# Shaping a helical minibinder against Csn2

A tyrosine sits on a helix of the CRISPR-associated protein Csn2 from Enterococcaceae, offering a broad aromatic face and a hydroxyl group. Around it, a phenylalanine and several leucines mix with acidic and amide side chains. This surface is the target for a 79-residue minibinder that meets it with two helices.

Target sequence: MIQINFPHLDQPIELVKGKCNVLVVENNPIYSKVIYSIYNHQDEYFKIFDENNKLLKAKEIVTIFHPLAFDFNEKSIKTLFYNRIINQINMEVEEKQSLENNFRSLVNQLVELVDENNNLDVAYNDDLDFKNFFKSIDLSINQTIQSSIFEKIQLIINILDELAAEKLLIFTNLNIFLSNQEYLYMMEQINLNNQTVLIIESSRYTLENIPYYYLDTDFFLDESMVKLD

Starting binder: KKRSRAELRQEMKGLIFFIKQLLKQAEKAIDKLEEMFSGGEGVDKERIKIILMLIEYNLKKIEKYLKELEEVIEEEEEN

Backbone model:
Amino acid sequence: MIQINFPHLDQPIELVKGKCNVLVVENNPIYSKVIYSIYNHQDEYFKIFDENNKLLKAKEIVTIFHPLAFDFNEKSIKTLFYNRIINQINMEVEEKQSLENNFRSLVNQLVELVDENNNLDVAYNDDLDFKNFFKSIDLSINQTIQSSIFEKIQLIINILDELAAEKLLIFTNLNIFLSNQEYLYMMEQINLNNQTVLIIESSRYTLENIPYYYLDTDFFLDESMVKLD
Amino acid sequence: KKRSRAELRQEMKGLIFFIKQLLKQAEKAIDKLEEMFSGGEGVDKERIKIILMLIEYNLKKIEKYLKELEEVIEEEEEN
């Protein structure tokens, strides 16, 4: 069980792996400190422990603070994407060698064009660096405009299932964009994907019949709802 | 404003991708239902209802994306 702890909790909050977990913090000062601790990758106030009681590292967490501001091509997401592709290429030795040889041939063709028309001694690198090559061709996840914010959230969830299946996903303030039914659909999609997700909400708005951990304005933790299995 | 042939082809790829994602989700949902019924215990009827509703919702989205794909194909043929 992944565990969450921060000041004012009576006991640690236990997250269920492979499921969607909801925490409601209806106290603006505490909510603000929780979110800011996550934003700064600071584990002194808001602590997340793995199954071995060790603090999760920032690289083991992906955080989406605002679904509308989410960019599939931001540096952190591109890093996940590029690393996945490089790992796949490294597992296919013949394809990797073919790519490297084709790149070397391309470089040689370009250098021959330079040499044909210039009396210069040019230097070049014909070793394929996959990360730099991906950047040079702008290898990126194509993003079409979704018809609703819920559809964008569904797409984010599925892309992160592909790119970050083993990581803890943290979302904040989704209930302000979703109907109760859409929230239920989102939770079921996450559960069907066996993703480990924490959603931190600032209110109980639209959370009817949704299991959540609740920290109220008086700093009491309450498990007020039955979790969906 | 008419879109270029390259822009239309990229949109077609995006729509096909969304349809594939929704089909994968439908398959996961059906596999989960199959697992729940094979268990032989009292199944969670509320969760089954949510899963069925999610499948129906995603199937309606597939239908919408198929209509959009038809529109993009027609626009490419006119160009």

All structures here are models, and every binding outcome is predicted from them rather than measured. Each variant is built on the best design so far, called the baseline, and compared with it. Residues numbered above 100 belong to the target, and all others named here belong to the binder.

## 1. Y57I

Y57, on the binder's second helix, rests against the target's aromatic pair, F150 and Y185. Isoleucine keeps the position hydrophobic but replaces the ring with a short, branched chain.

The variant underperforms in silico and is dropped. It yields no reliable model of the complex, so the explanation is an inference: isoleucine probably cannot cover the aromatic pair as a long, flat side chain does.

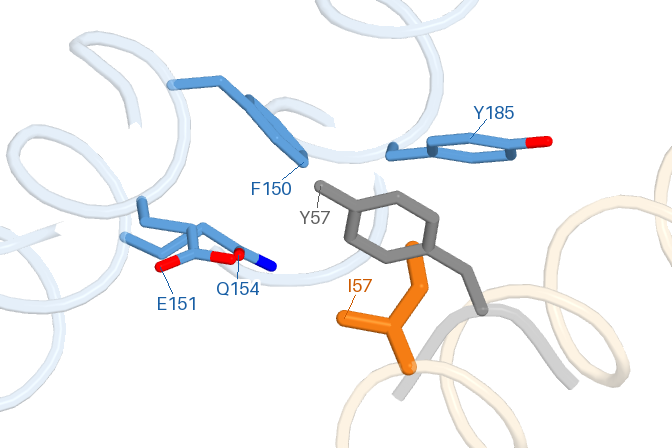
Y57I beside target F150 and Y185, with the old side chain in gray, the new one in orange and target residues in blue. In every panel, a dashed line is a polar contact in that particular model; the description keeps to bonds found in a majority of the models.

## 2. Q10E/L54R

Q10, on the first helix, lies against target N142 and hydrogen-bonds to it. L54, on the second, touches Y185 and E188. Both mutations put a charge where there was none.

In silico, the pair underperforms the baseline by a wide margin, and neither mutation is kept. The binder's placement becomes uncertain. Enclosing a charged arginine where leucine fitted could be costly, but this variant cannot divide the blame between the two changes.

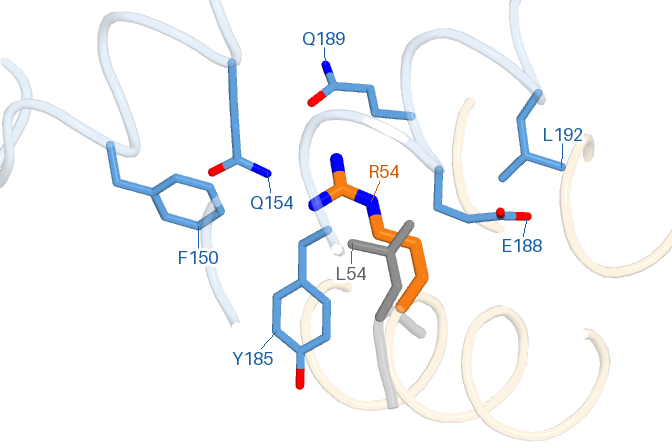
The L54R mutation among target residues including Y185, E188, Q189 and L192.

## 3. Y57L

Leucine now replaces the tyrosine that contacts F150 and Y185. It branches farther from the backbone than isoleucine and generally suits helices better.

This variant also underperforms in silico, with no dependable bound arrangement, so Y57 stays. Since both aliphatic replacements fall short, hydrophobicity alone seems insufficient here. The ring's shape or reach is the likelier requirement.

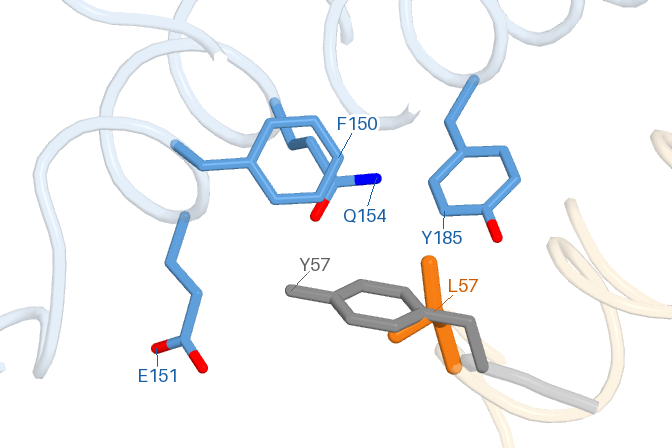
Y57L with target F150, E151, Q154 and Y185.

## 4. M53Y

M53 lies one helical turn from Y57, against target Q181 and Y185. The mutation exchanges its flexible chain for an aromatic ring.

The computed result is that M53Y underperforms, and methionine is retained. The model is too uncertain to show new contacts. A plausible reading is that methionine bends to fit a space that a rigid, wider ring cannot, even with an aromatic partner nearby.

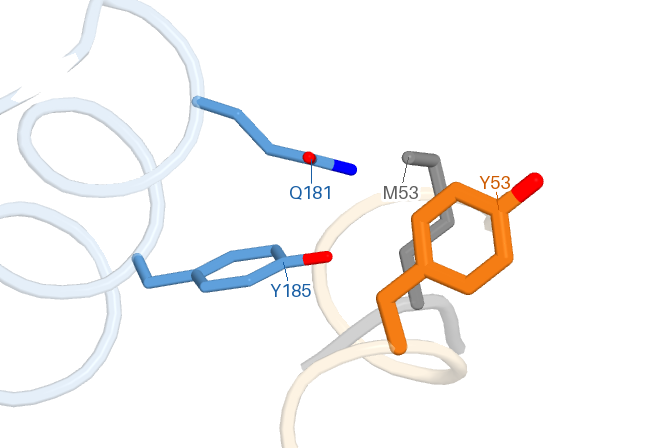
M53Y next to target Q181 and Y185.

## 5. A29L

A29, on the first helix, only grazes target L192. Leucine adds three carbons near that hydrophobic side chain.

The larger residue underperforms alanine in silico and is set aside. No trustworthy pose emerges, but crowding is a reasonable guess. A light contact does not necessarily mean that there is a cavity to fill.

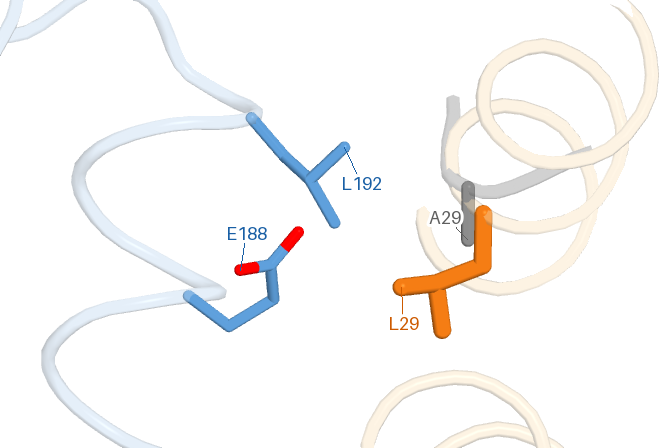
A29L near target E188 and L192.

## 6. K32F

K32, about a turn farther along, leans on target L192. Phenylalanine removes the positive charge and supplies a nonpolar ring.

The variant roughly matches the baseline in silico, so K32 remains. F32 leans on L192 too. Lysine's hydrocarbon stem may already provide what this contact needs, leaving little for the ring to add.

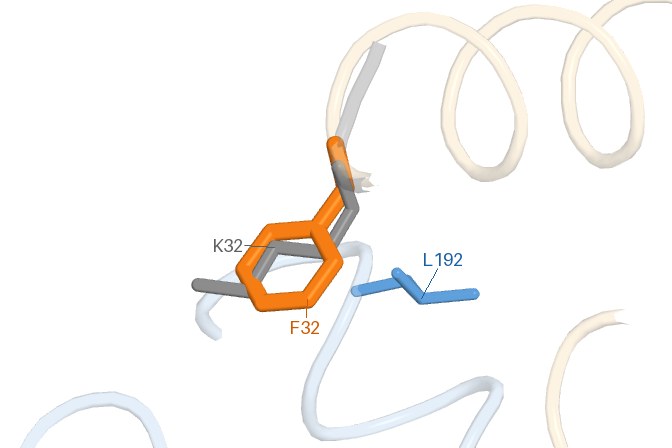
K32F alongside target L192.

## 7. K28Q

On the first helix, K28 forms a salt bridge with target D161 and a hydrogen bond with N193. Glutamine can also form hydrogen bonds, but it is shorter and neutral.

K28Q underperforms in silico and is not carried forward. Q28 makes neither interaction and merely brushes Q189, L192 and N193. Lysine's reach and positive charge probably both help at this polar part of the site.

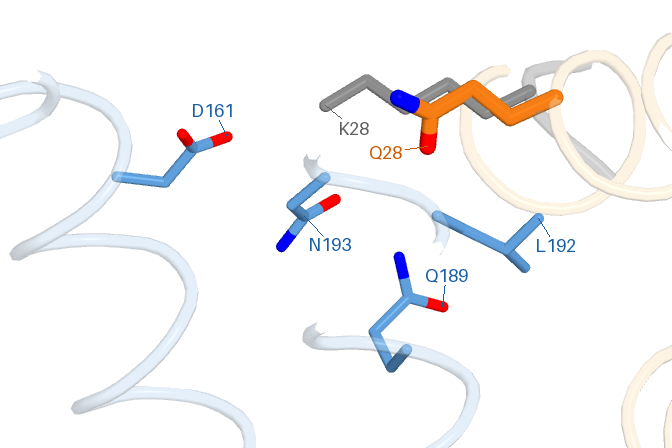
K28Q with target D161, Q189, L192 and N193.

## 8. Y57K

Here the tyrosine lying against F150 and Y185 becomes lysine, which is long, flexible and positively charged. The acidic target residue E151 is nearby.

This variant underperforms severely in silico, and the baseline stands. The complex cannot be modelled with confidence. The loss is larger than with isoleucine or leucine, which suggests two penalties: giving up the ring and bringing a charge into a largely nonpolar contact.

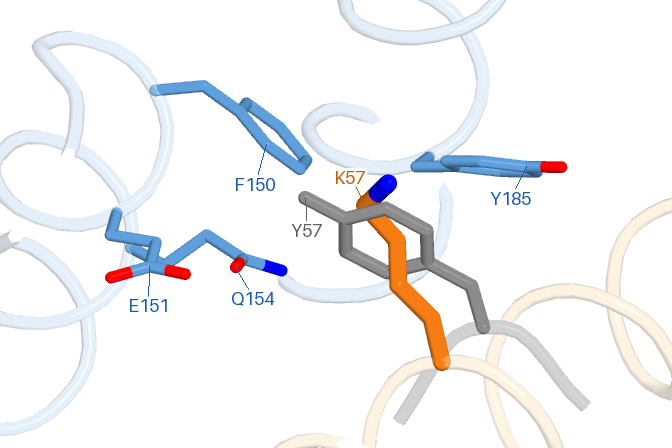
Y57K beside target F150, E151, Q154 and Y185.

## 9. L54K

L54 contacts target Y185 and E188. This time it changes alone, to a lysine that could in principle pair with the glutamate.

Lysine underperforms leucine in silico and is discarded. K54 still touches Y185 and E188 and also reaches Q189 and L192, but it forms no salt bridge. The extra contact likely fails to repay the cost of pulling a charge away from water. Arginine may have paid a similar cost in variant 2.

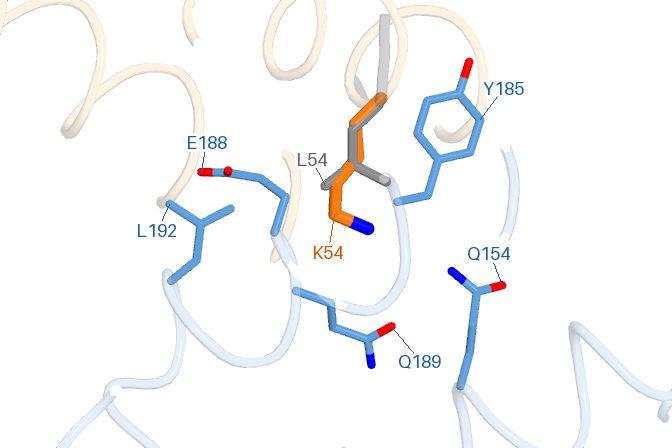
L54K among target Q154, Y185, E188, Q189 and L192.

## 10. F18Y

F18, on the first helix, sits against target T144 and L155. Tyrosine preserves the ring and adds a hydroxyl.

The prediction is about level with the baseline, which keeps F18. Y18 holds on to L155 and hydrogen-bonds to Q146, but no longer packs against T144. These changes may offset each other, and a surface hydrogen bond often adds little because it replaces bonds to water.

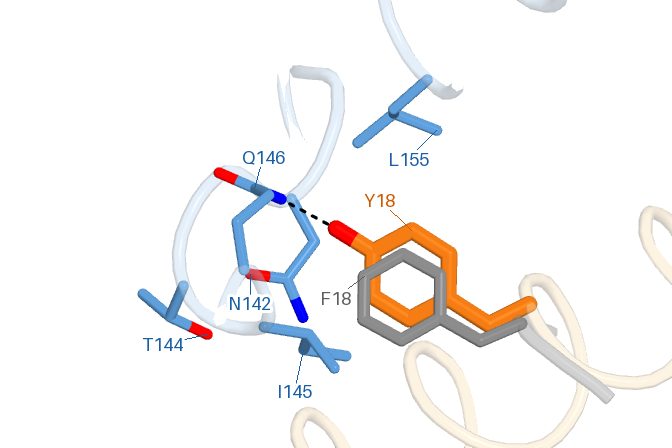
F18Y with nearby target residues including T144, Q146 and L155.

## 11. Q25M

Q25, also on the first helix, contacts target Q189. Methionine is similar in size but has a nonpolar thioether in place of the amide.

Q25M outperforms the starting design in silico and becomes the new baseline. M25 extends across Q189, L192 and N193. Elsewhere on the helix, F17 now meets L155, Q21 hydrogen-bonds to N158, and Q10 gains a backbone hydrogen bond with N142. Better nonpolar packing around L192 may help the whole helix settle against the target.

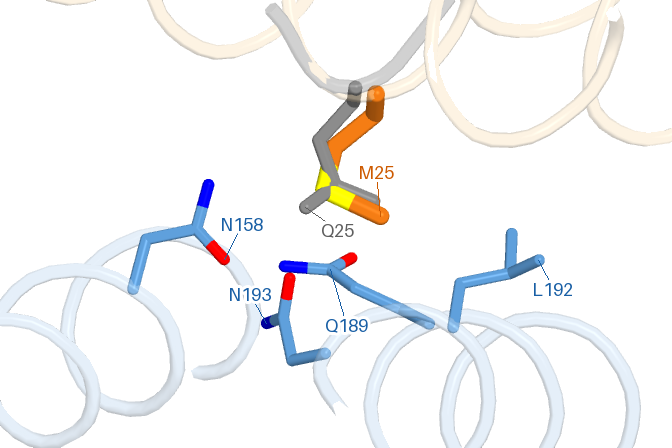
Q25M beside target N158, Q189, L192 and N193.

## 12. Q10E/N58L

In the new baseline, Q10 packs against target N142 and hydrogen-bonds to it, including through the backbone. N58, on the second helix, hydrogen-bonds to Q154. One amide becomes acidic and the other hydrophobic.

Together, the mutations leave predicted binding essentially unchanged, and neither is adopted. E10 still hydrogen-bonds to N142 but loses the packing and the backbone bond, while L58 hardly reaches Q154. M53 gains a backbone hydrogen bond with Y185, and M25 loses its contact with N193.

Gains and losses may balance. The tolerance of Q10E here points toward L54R as the main problem in variant 2, although the different baseline and partner mutation leave that unproven.

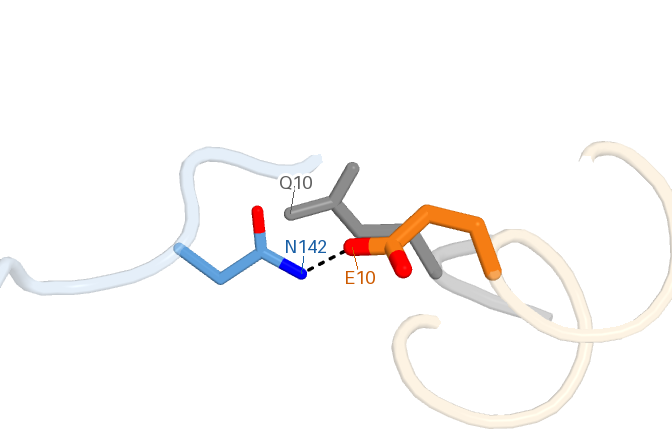
The Q10E mutation next to target N142.

## 13. F17Y/E27Q

Both positions lie on the first helix. F17 rests on target L155, whereas E27 has no consistent contact with the target. The mutations add a hydroxyl to the ring and remove a negative charge.

The combination outperforms the baseline in silico, so both mutations join Q25M. Y17 still rests on L155, Q27 still has no regular partner, and I50 on the other helix picks up target L184. These contacts do not clearly explain the gain. Removing a negative charge might ease the approach to a site with several acidic residues, but neither mutation is tested alone.

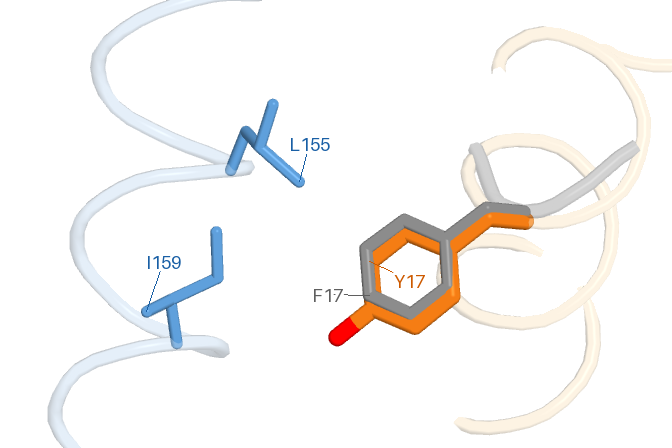
The F17Y mutation near target L155 and I159.

## 14. M53Q

M53 lies against target Q181 and Y185. Glutamine offers similar length and flexibility with a polar tip.

In silico the two designs are about even, and the baseline keeps methionine. Q53 maintains the Y185 contact and hydrogen-bonds to Q181. Taken with M53Y, this suggests that a slim, adaptable shape matters more here than polarity.

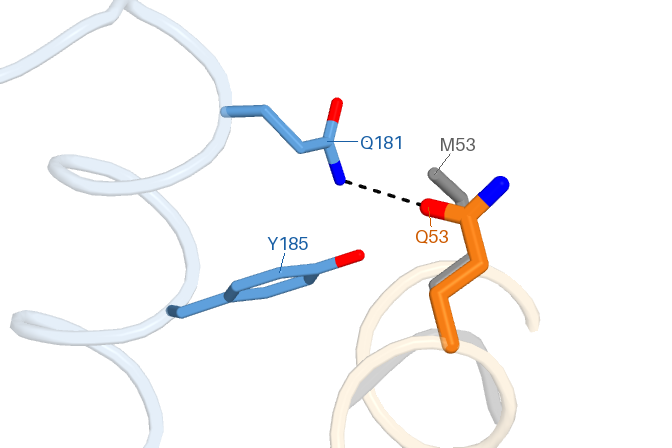
M53Q with target Q181 and Y185.

## 15. A29G

A29 makes only glancing contact with target L192. Glycine removes its methyl group and gives the backbone more freedom.

The glycine variant outperforms the baseline in silico and replaces it. G29 still only skims L192, and I50 loses its contact with L184, so the contacts offer no direct explanation. Because leucine here underperforms, a smaller residue may let the helix sit more comfortably, despite glycine's usual cost to helix stability.

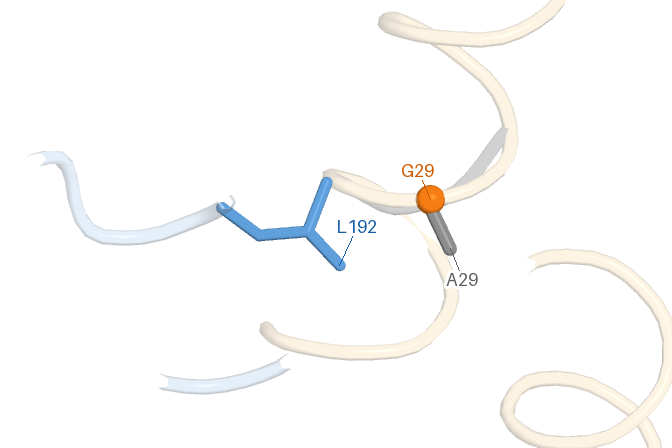
A29G beside target L192.

## What Csn2 wants from a binder

The best design overall is Q25M/F17Y/E27Q/A29G. It far outperforms the starting binder in silico, and its interface is modelled with confidence.

Final binder: KKRSRAELRQEMKGLIYFIKQLLKMAQKGIDKLEEMFSGGEGVDKERIKIILMLIEYNLKKIEKYLKELEEVIEEEEEN

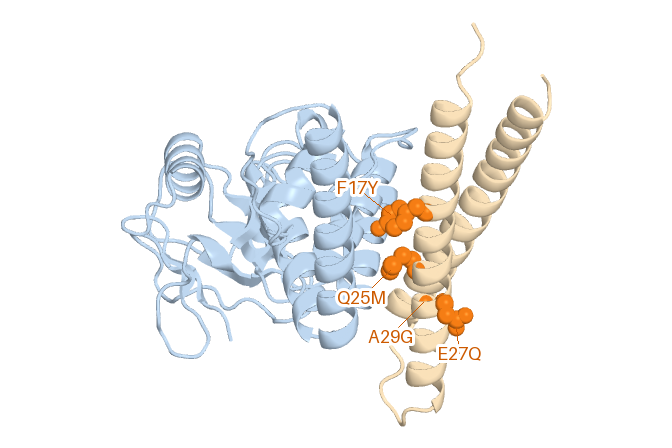
The whole final complex, with the target in pale blue, the binder in pale orange and side chains that differ from the start as orange spheres.

On the binder's second helix, the predictions favor an aromatic residue at 57 against target F150 and Y185, leucine over a positive charge at 54, and a flexible methionine or glutamine at 53. Polar contacts surround this core in the model. R47 and K61 form salt bridges with E188 and E151, respectively, while K64 and Y65 hydrogen-bond to S147. No variant tests those four positions.

On the first helix, the predictions favor methionine at 25 to cover Q189, L192 and N193, a very small residue at 29, and lysine at 28. In the final model, K28 touches L192 and hydrogen-bonds to N193, although its initial salt bridge to D161 is absent. Rings at 17 and 18 cover L155, with F17Y supported only in combination with E27Q. Position 18 accepts phenylalanine or tyrosine, and position 32 accepts lysine or phenylalanine.

The changes to avoid, by these predictions, are losing the ring at 57, placing a positive charge at 54 or 57, adding bulk at 29 or 53, and trading the lysine at 28 for a shorter, neutral side chain.